# Shaping a minibinder against a GFA family protein

The target is a GFA family protein from Alphaproteobacteria, or possibly one domain of it.

Target sequence: MTAEQTEPRYWSGGCQCGAVRYKVEGPLDEVSVCYCRMCQKATGGAFGLFVKVAYDKITWTRGERKRFDSSNVGKRGFCEDCGTPLTWEFEHWLDVTVASFDEAAKIEPVVQMAMPMQFPWLWRLDAIDVRSDNADPEYANYLASVVSYQHPDHDTDSWTPKDAKP

Starting minibinder, 88 residues: SEEIEAFARLAVEQLLEMGFSFEDLMEGARYMIDKWGNDELEEELEELEEFLEESDDYEELKERFIDLYEMITQAIYDKGNKEVMRIK

The site centres on target residues Val111 to Arg124, a largely nonpolar stretch of strand, short helix and loop, with Arg37 alongside. Binder helices 1, 2 and 4 face this stretch, while the binder's C-terminal tail reaches the neighbouring strands. All structures and binding outcomes here are computed rather than measured. Each mutant is built on and compared with the working design, the best so far.

## Y69F

Binder Tyr69, in helix 4, rests against target Pro116. Removing its hydroxyl leaves the predicted stability of the complex about the same. Phenylalanine keeps the proline contact, suggesting that the ring suffices.

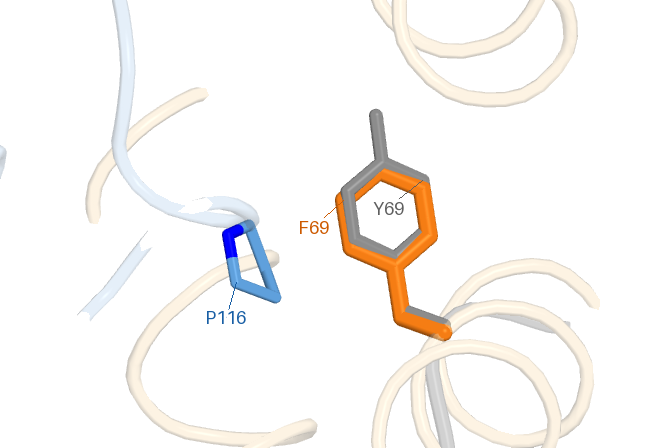
Y69F beside target Pro116, with the old side chain gray, the new one orange and target residues blue. Each close-up shows one of several predicted models, with close polar atoms joined by dashes; a bond that most other predictions lack is treated as absent in the text.

## M18Q and T73W

Binder Met18, in helix 1, touches target Arg37 and Phe119, while Thr73, in helix 4, grazes target Pro116. Together the mutations are predicted to destabilize the complex. Glutamine loses Phe119, tryptophan presses on the proline, and contacts elsewhere are lost, including binder Asn81's hydrogen bond. The bulky indole may displace the binder, but neither mutation is tested alone.

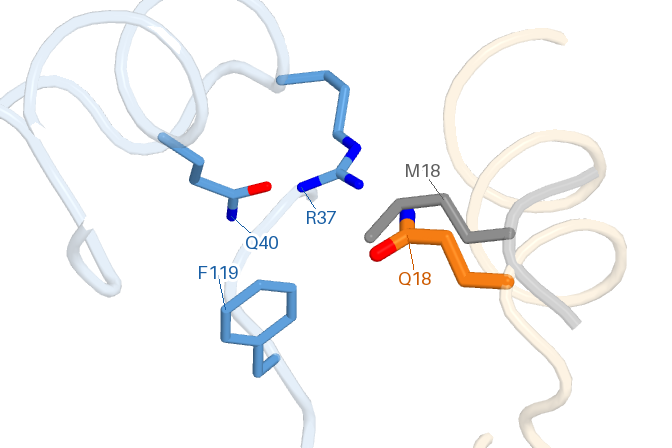
M18Q with target Arg37, Gln40 and Phe119.

## M18L

Leucine now replaces the binder methionine lying against target Arg37 and Phe119. Predicted stability hardly moves. Only the arginine contact survives, so reaching Phe119 from here appears dispensable.

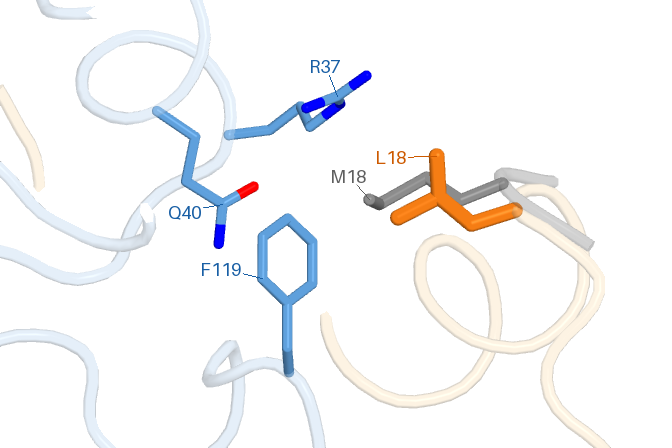
M18L with target Arg37, Gln40 and Phe119.

## L10F and N81E

Binder Leu10, in helix 1, touches target Met117, and Asn81, in the tail, hydrogen-bonds to the backbone of target Gln112. The pair has no clear effect on predicted stability. Phenylalanine retains Met117, while glutamate trades the hydrogen bond for contact with target Met115. A new backbone hydrogen bond between binder Arg86 and target Ala114 may compensate.

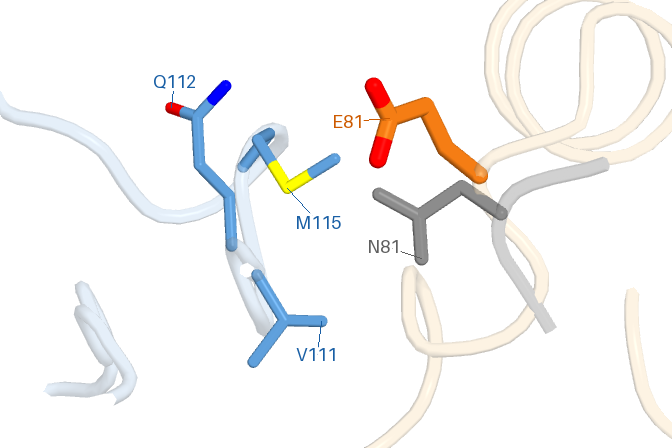
N81E with target Val111, Gln112 and Met115.

## M18G

Glycine removes the side chain through which binder Met18 meets target Arg37 and Phe119. The complex is predicted to be about as stable as before. No lasting target contact remains at this position, which suggests that the methionine contributes little.

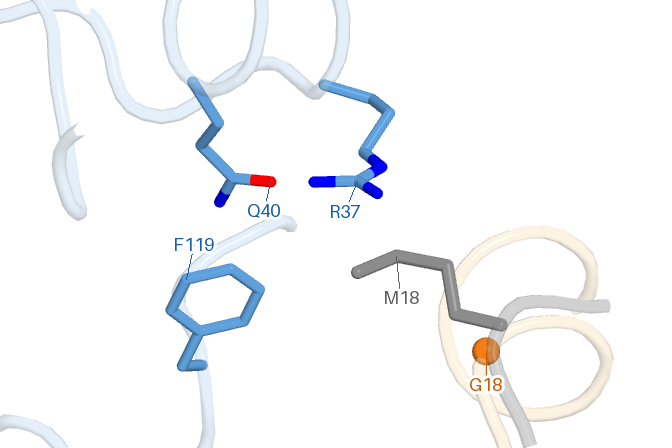
M18G with target Arg37, Gln40 and Phe119.

## G28H

Binder Gly28, in helix 2, only brushes target Pro120. Histidine here is predicted to stabilize the complex, and this mutant replaces the starting sequence as the working design. The new residue lies against target Pro116, Gln118 and Pro120, and hydrogen-bonds to Gln118 and the backbone of target Met115. Its imidazole probably fills a vacant space while satisfying the polar groups around it.

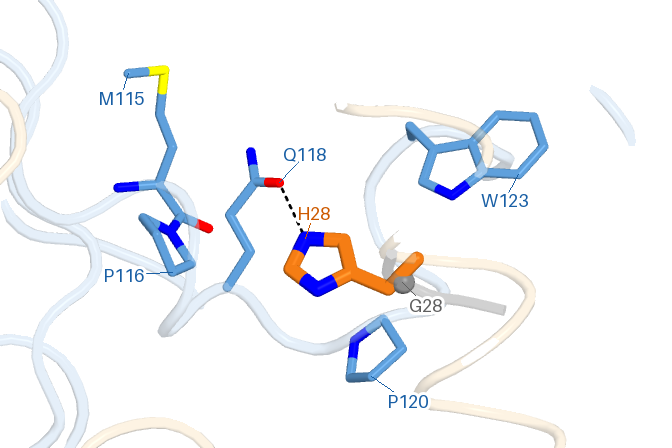
G28H with target Met115, Pro116, Gln118, Pro120 and Trp123.

## E5R

Binder Glu5, in helix 1, has no persistent contact with the target. Reversing its charge is predicted to be roughly neutral. Arginine finds no partner either, as expected for a position outside the interface.

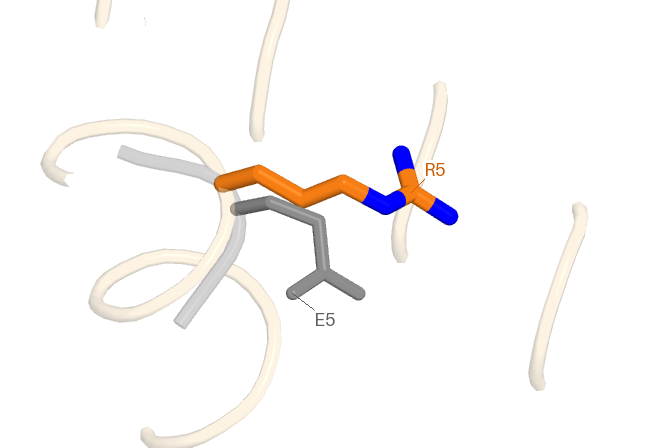
E5R, with no target residue near enough to draw.

## Q14N and E27G

Binder Gln14, in helix 1, meets target Arg37, while Glu27, in helix 2, now only skims target Trp123 and Arg124. Shortening both makes little difference to predicted stability. Asparagine lightly touches target Met117, and glycine just reaches Trp123. Both original side chains seem peripheral.

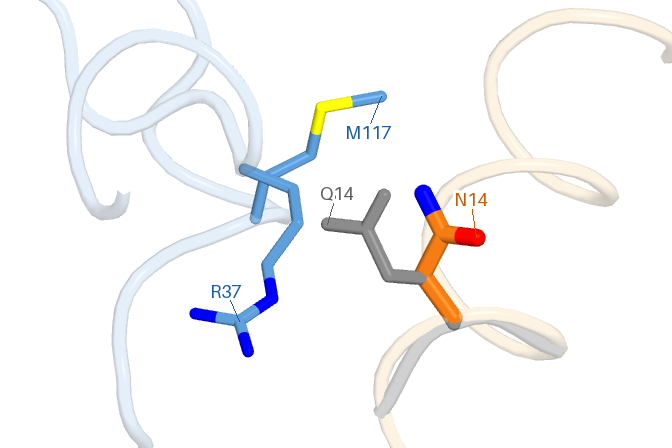
Q14N with target Arg37 and Met117.

## M32W

Binder Met32, in helix 2, sits against target Pro116. Tryptophan is predicted to destabilize the complex severely. It leaves the proline and contacts target Met115 and Gln118, so the rigid indole probably cannot fit where flexible methionine does.

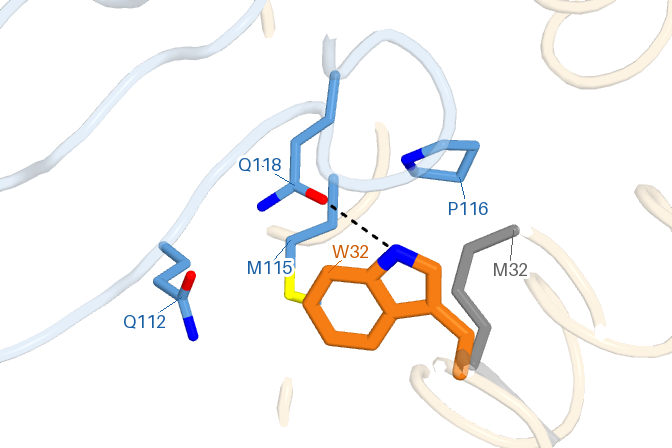
M32W with target Gln112, Met115, Pro116 and Gln118.

## I76V

Binder Ile76, in helix 4, contacts target Met115. Trimming it to valine leaves predicted stability essentially unchanged. Valine scarcely reaches Met115, but binder Met32 gains that contact and may offset the loss.

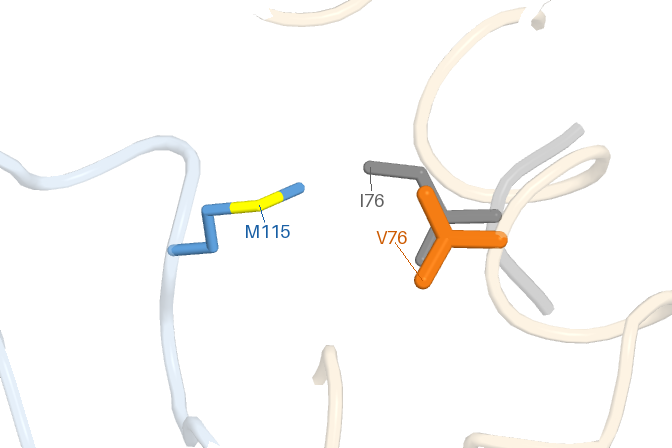
I76V with target Met115.

## A11L and Y31V

Binder Ala11, in helix 1, nestles against target Pro116 and Met117, and Tyr31, in helix 2, lies against target Trp123. This double mutation is predicted to destabilize the complex greatly. The binder cannot be placed reliably, so there are no new contacts to interpret. Leucine may crowd a tight spot, or valine may forfeit useful aromatic packing, but the effects cannot be separated.

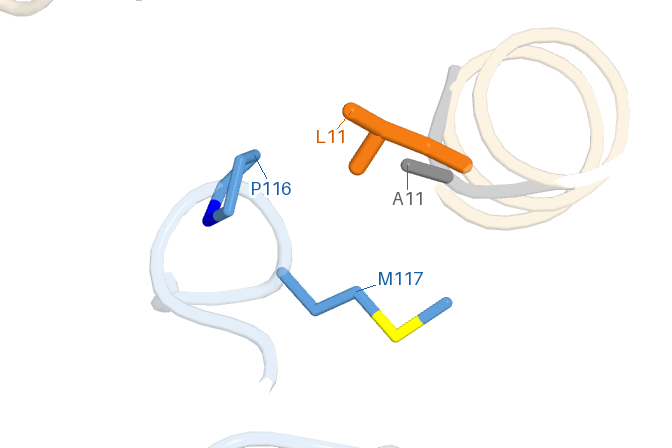
A11L with target Pro116 and Met117.

## Q14N and Y69F

This mutant revisits binder Gln14, next to target Arg37, and binder Tyr69, next to target Pro116. No appreciable change in stability is predicted. Asparagine makes only glancing contacts, phenylalanine keeps the proline, and binder Ile76 shifts from target Met115 to Pro116. Both positions again appear to accept conservative changes.

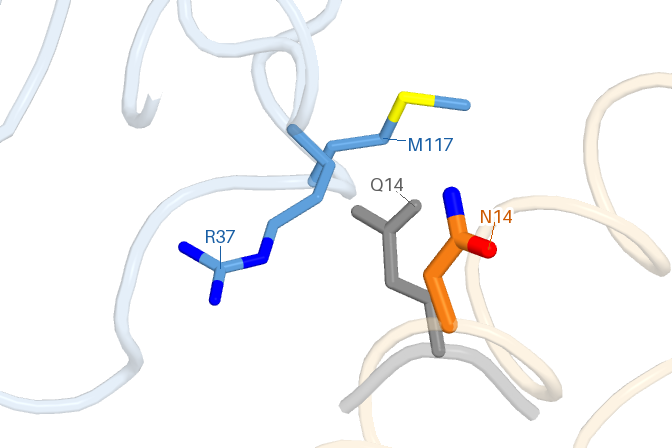
Q14N with target Arg37 and Met117.

## M18Y

Tyrosine puts an aromatic ring where binder Met18 touches target Arg37 and Phe119. The mutation is predicted to destabilize the complex strongly. Tyrosine hydrogen-bonds to Arg37 but loses Phe119, and binder Gln14 loses Arg37. Leucine and glycine also give up Phe119 without penalty, albeit before G28H, so the ring's bulk is the likelier cause.

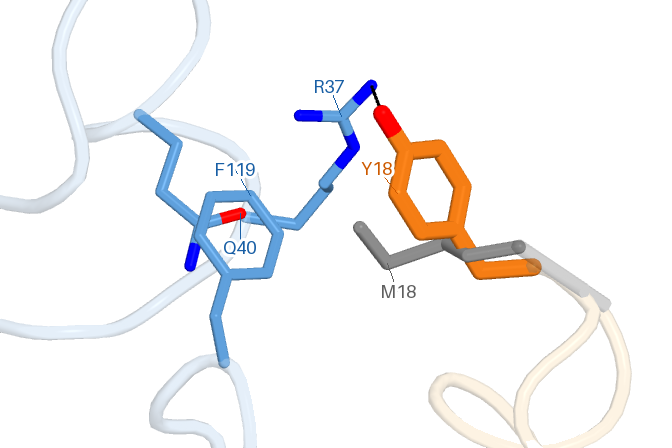
M18Y with target Arg37, Gln40 and Phe119.

## M18F and H28F

Phenylalanine replaces both binder Met18, beside target Arg37 and Phe119, and binder His28, which hydrogen-bonds to target Met115 and Gln118. A large destabilization of the complex is predicted. Binder Phe18 keeps its neighbours, while Phe28 adds contact with target Trp123 but forms no hydrogen bonds. Binder Ala11, Gln14 and Asp24 also lose contacts. Crowding and lost polar pairing could both contribute.

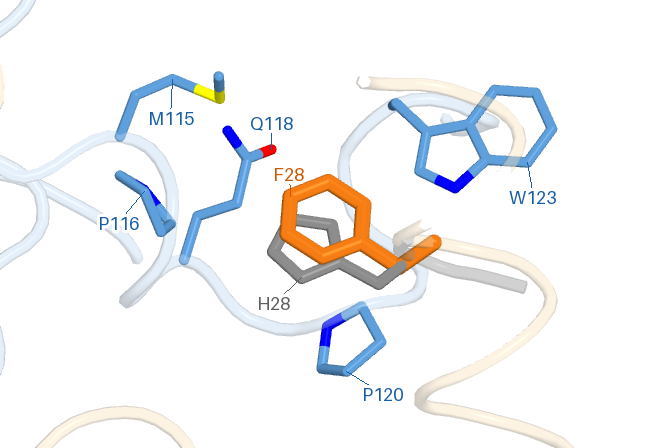
H28F with target Met115, Pro116, Gln118, Pro120 and Trp123.

## F7M and L15H

In helix 1, binder Phe7 covers target Ala114, Pro116 and Met117, and binder Leu15 touches target Pro120. The pair is predicted to stabilize the complex, and both mutations join G28H in the working design.

Methionine keeps the same partners. Histidine retains Pro120, adds Met117 and hydrogen-bonds to the Pro116 backbone. Among other shifts, binder Thr73 settles against Pro116, and binder Arg86 forms a backbone hydrogen bond with Ala114. Satisfying the proline's carbonyl is a plausible source of the gain, although neither mutation can be credited alone.

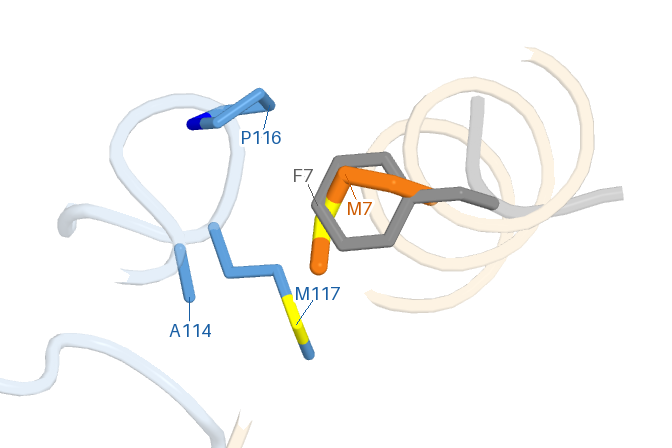
F7M with target Ala114, Pro116 and Met117.

## T73V

Binder Thr73 now contacts target Pro116, and valine swaps its hydroxyl for a methyl group. The swap is predicted to destabilize the complex. The proline contact persists, binder Met32 moves from target Met115 to Pro116, and binder His15 gains a hydrogen bond to the target Gln118 backbone. The hydroxyl may matter, but these contacts do not explain why.

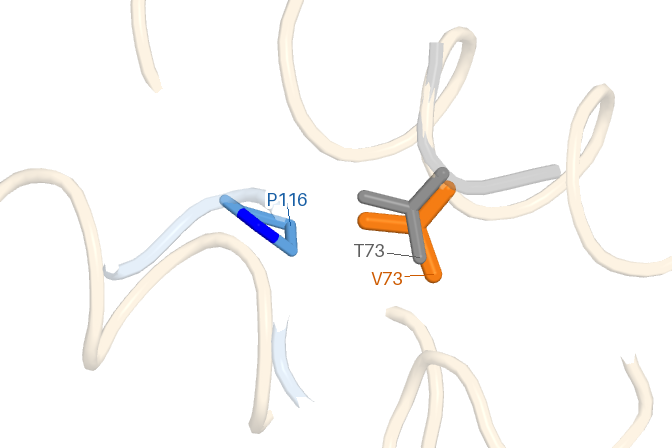
T73V with target Pro116.

## H28Q

Binder His28 lies among target Pro116, Gln118 and Pro120, hydrogen-bonded to Gln118. Replacing it with glutamine is predicted to destabilize the complex. The new residue bonds to the Gln118 backbone but stays packed only against Pro120. Hydrogen bonding alone seems insufficient without the ring's fit.

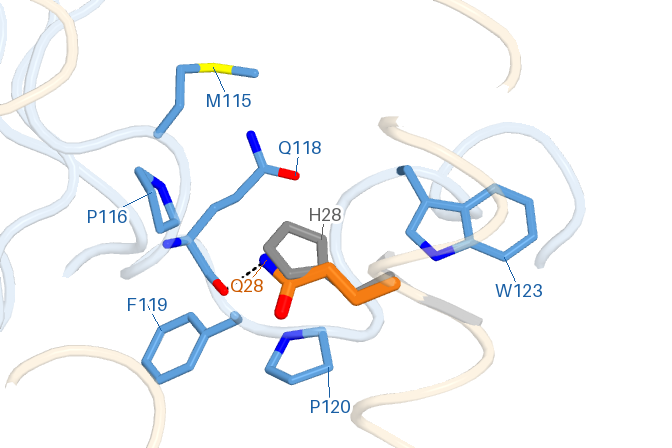
H28Q with target Met115, Pro116, Gln118, Phe119, Pro120 and Trp123.

## The resulting design and the target's preferences

The best design carries F7M, L15H and G28H. Its complex is predicted to be far more stable than the starting one, and its interface is modelled with confidence.

Final sequence: SEEIEAMARLAVEQHLEMGFSFEDLMEHARYMIDKWGNDELEEELEELEEFLEESDDYEELKERFIDLYEMITQAIYDKGNKEVMRIK

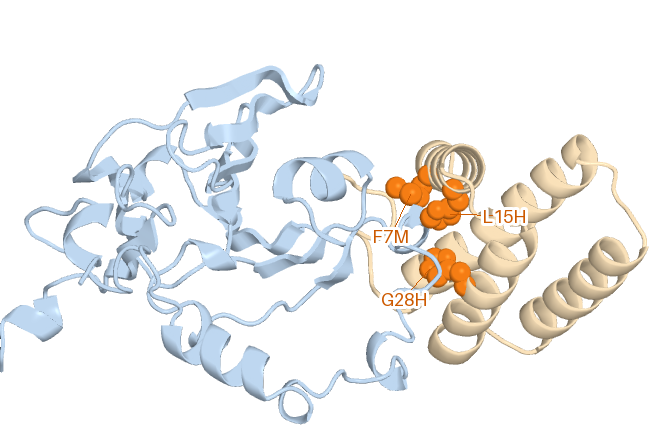
The final complex, with the target pale blue, the binder pale orange and side chains that differ from the start as orange spheres.

The predictions favor a binder that surrounds target Met115 to Pro120 with close packing and well-placed hydrogen bonds. Histidine at binder position 28 supplies both and has the clearest support. Histidine at 15 is favored together with methionine at 7. Around them, the predictions prefer flexible methionine at 32 and small, polar threonine at 73, and support keeping the combination of small Ala11 and aromatic Tyr31.

Other modelled anchors remain untested. Binder Phe20 meets target Phe119, Pro120 and Trp121, the tail pairs with the backbone of target Ala114, and binder Lys88 forms a salt bridge with target Asp95.

Binder positions 5, 10, 14, 27, 69, 76 and 81 tolerate the changes tried, and position 18 accepts leucine or glycine. The predictions chiefly discourage added bulk near the centre of the site: every mutant placing an aromatic residue at 18, 32 or 73 is predicted to destabilize the complex, even when it gains a contact.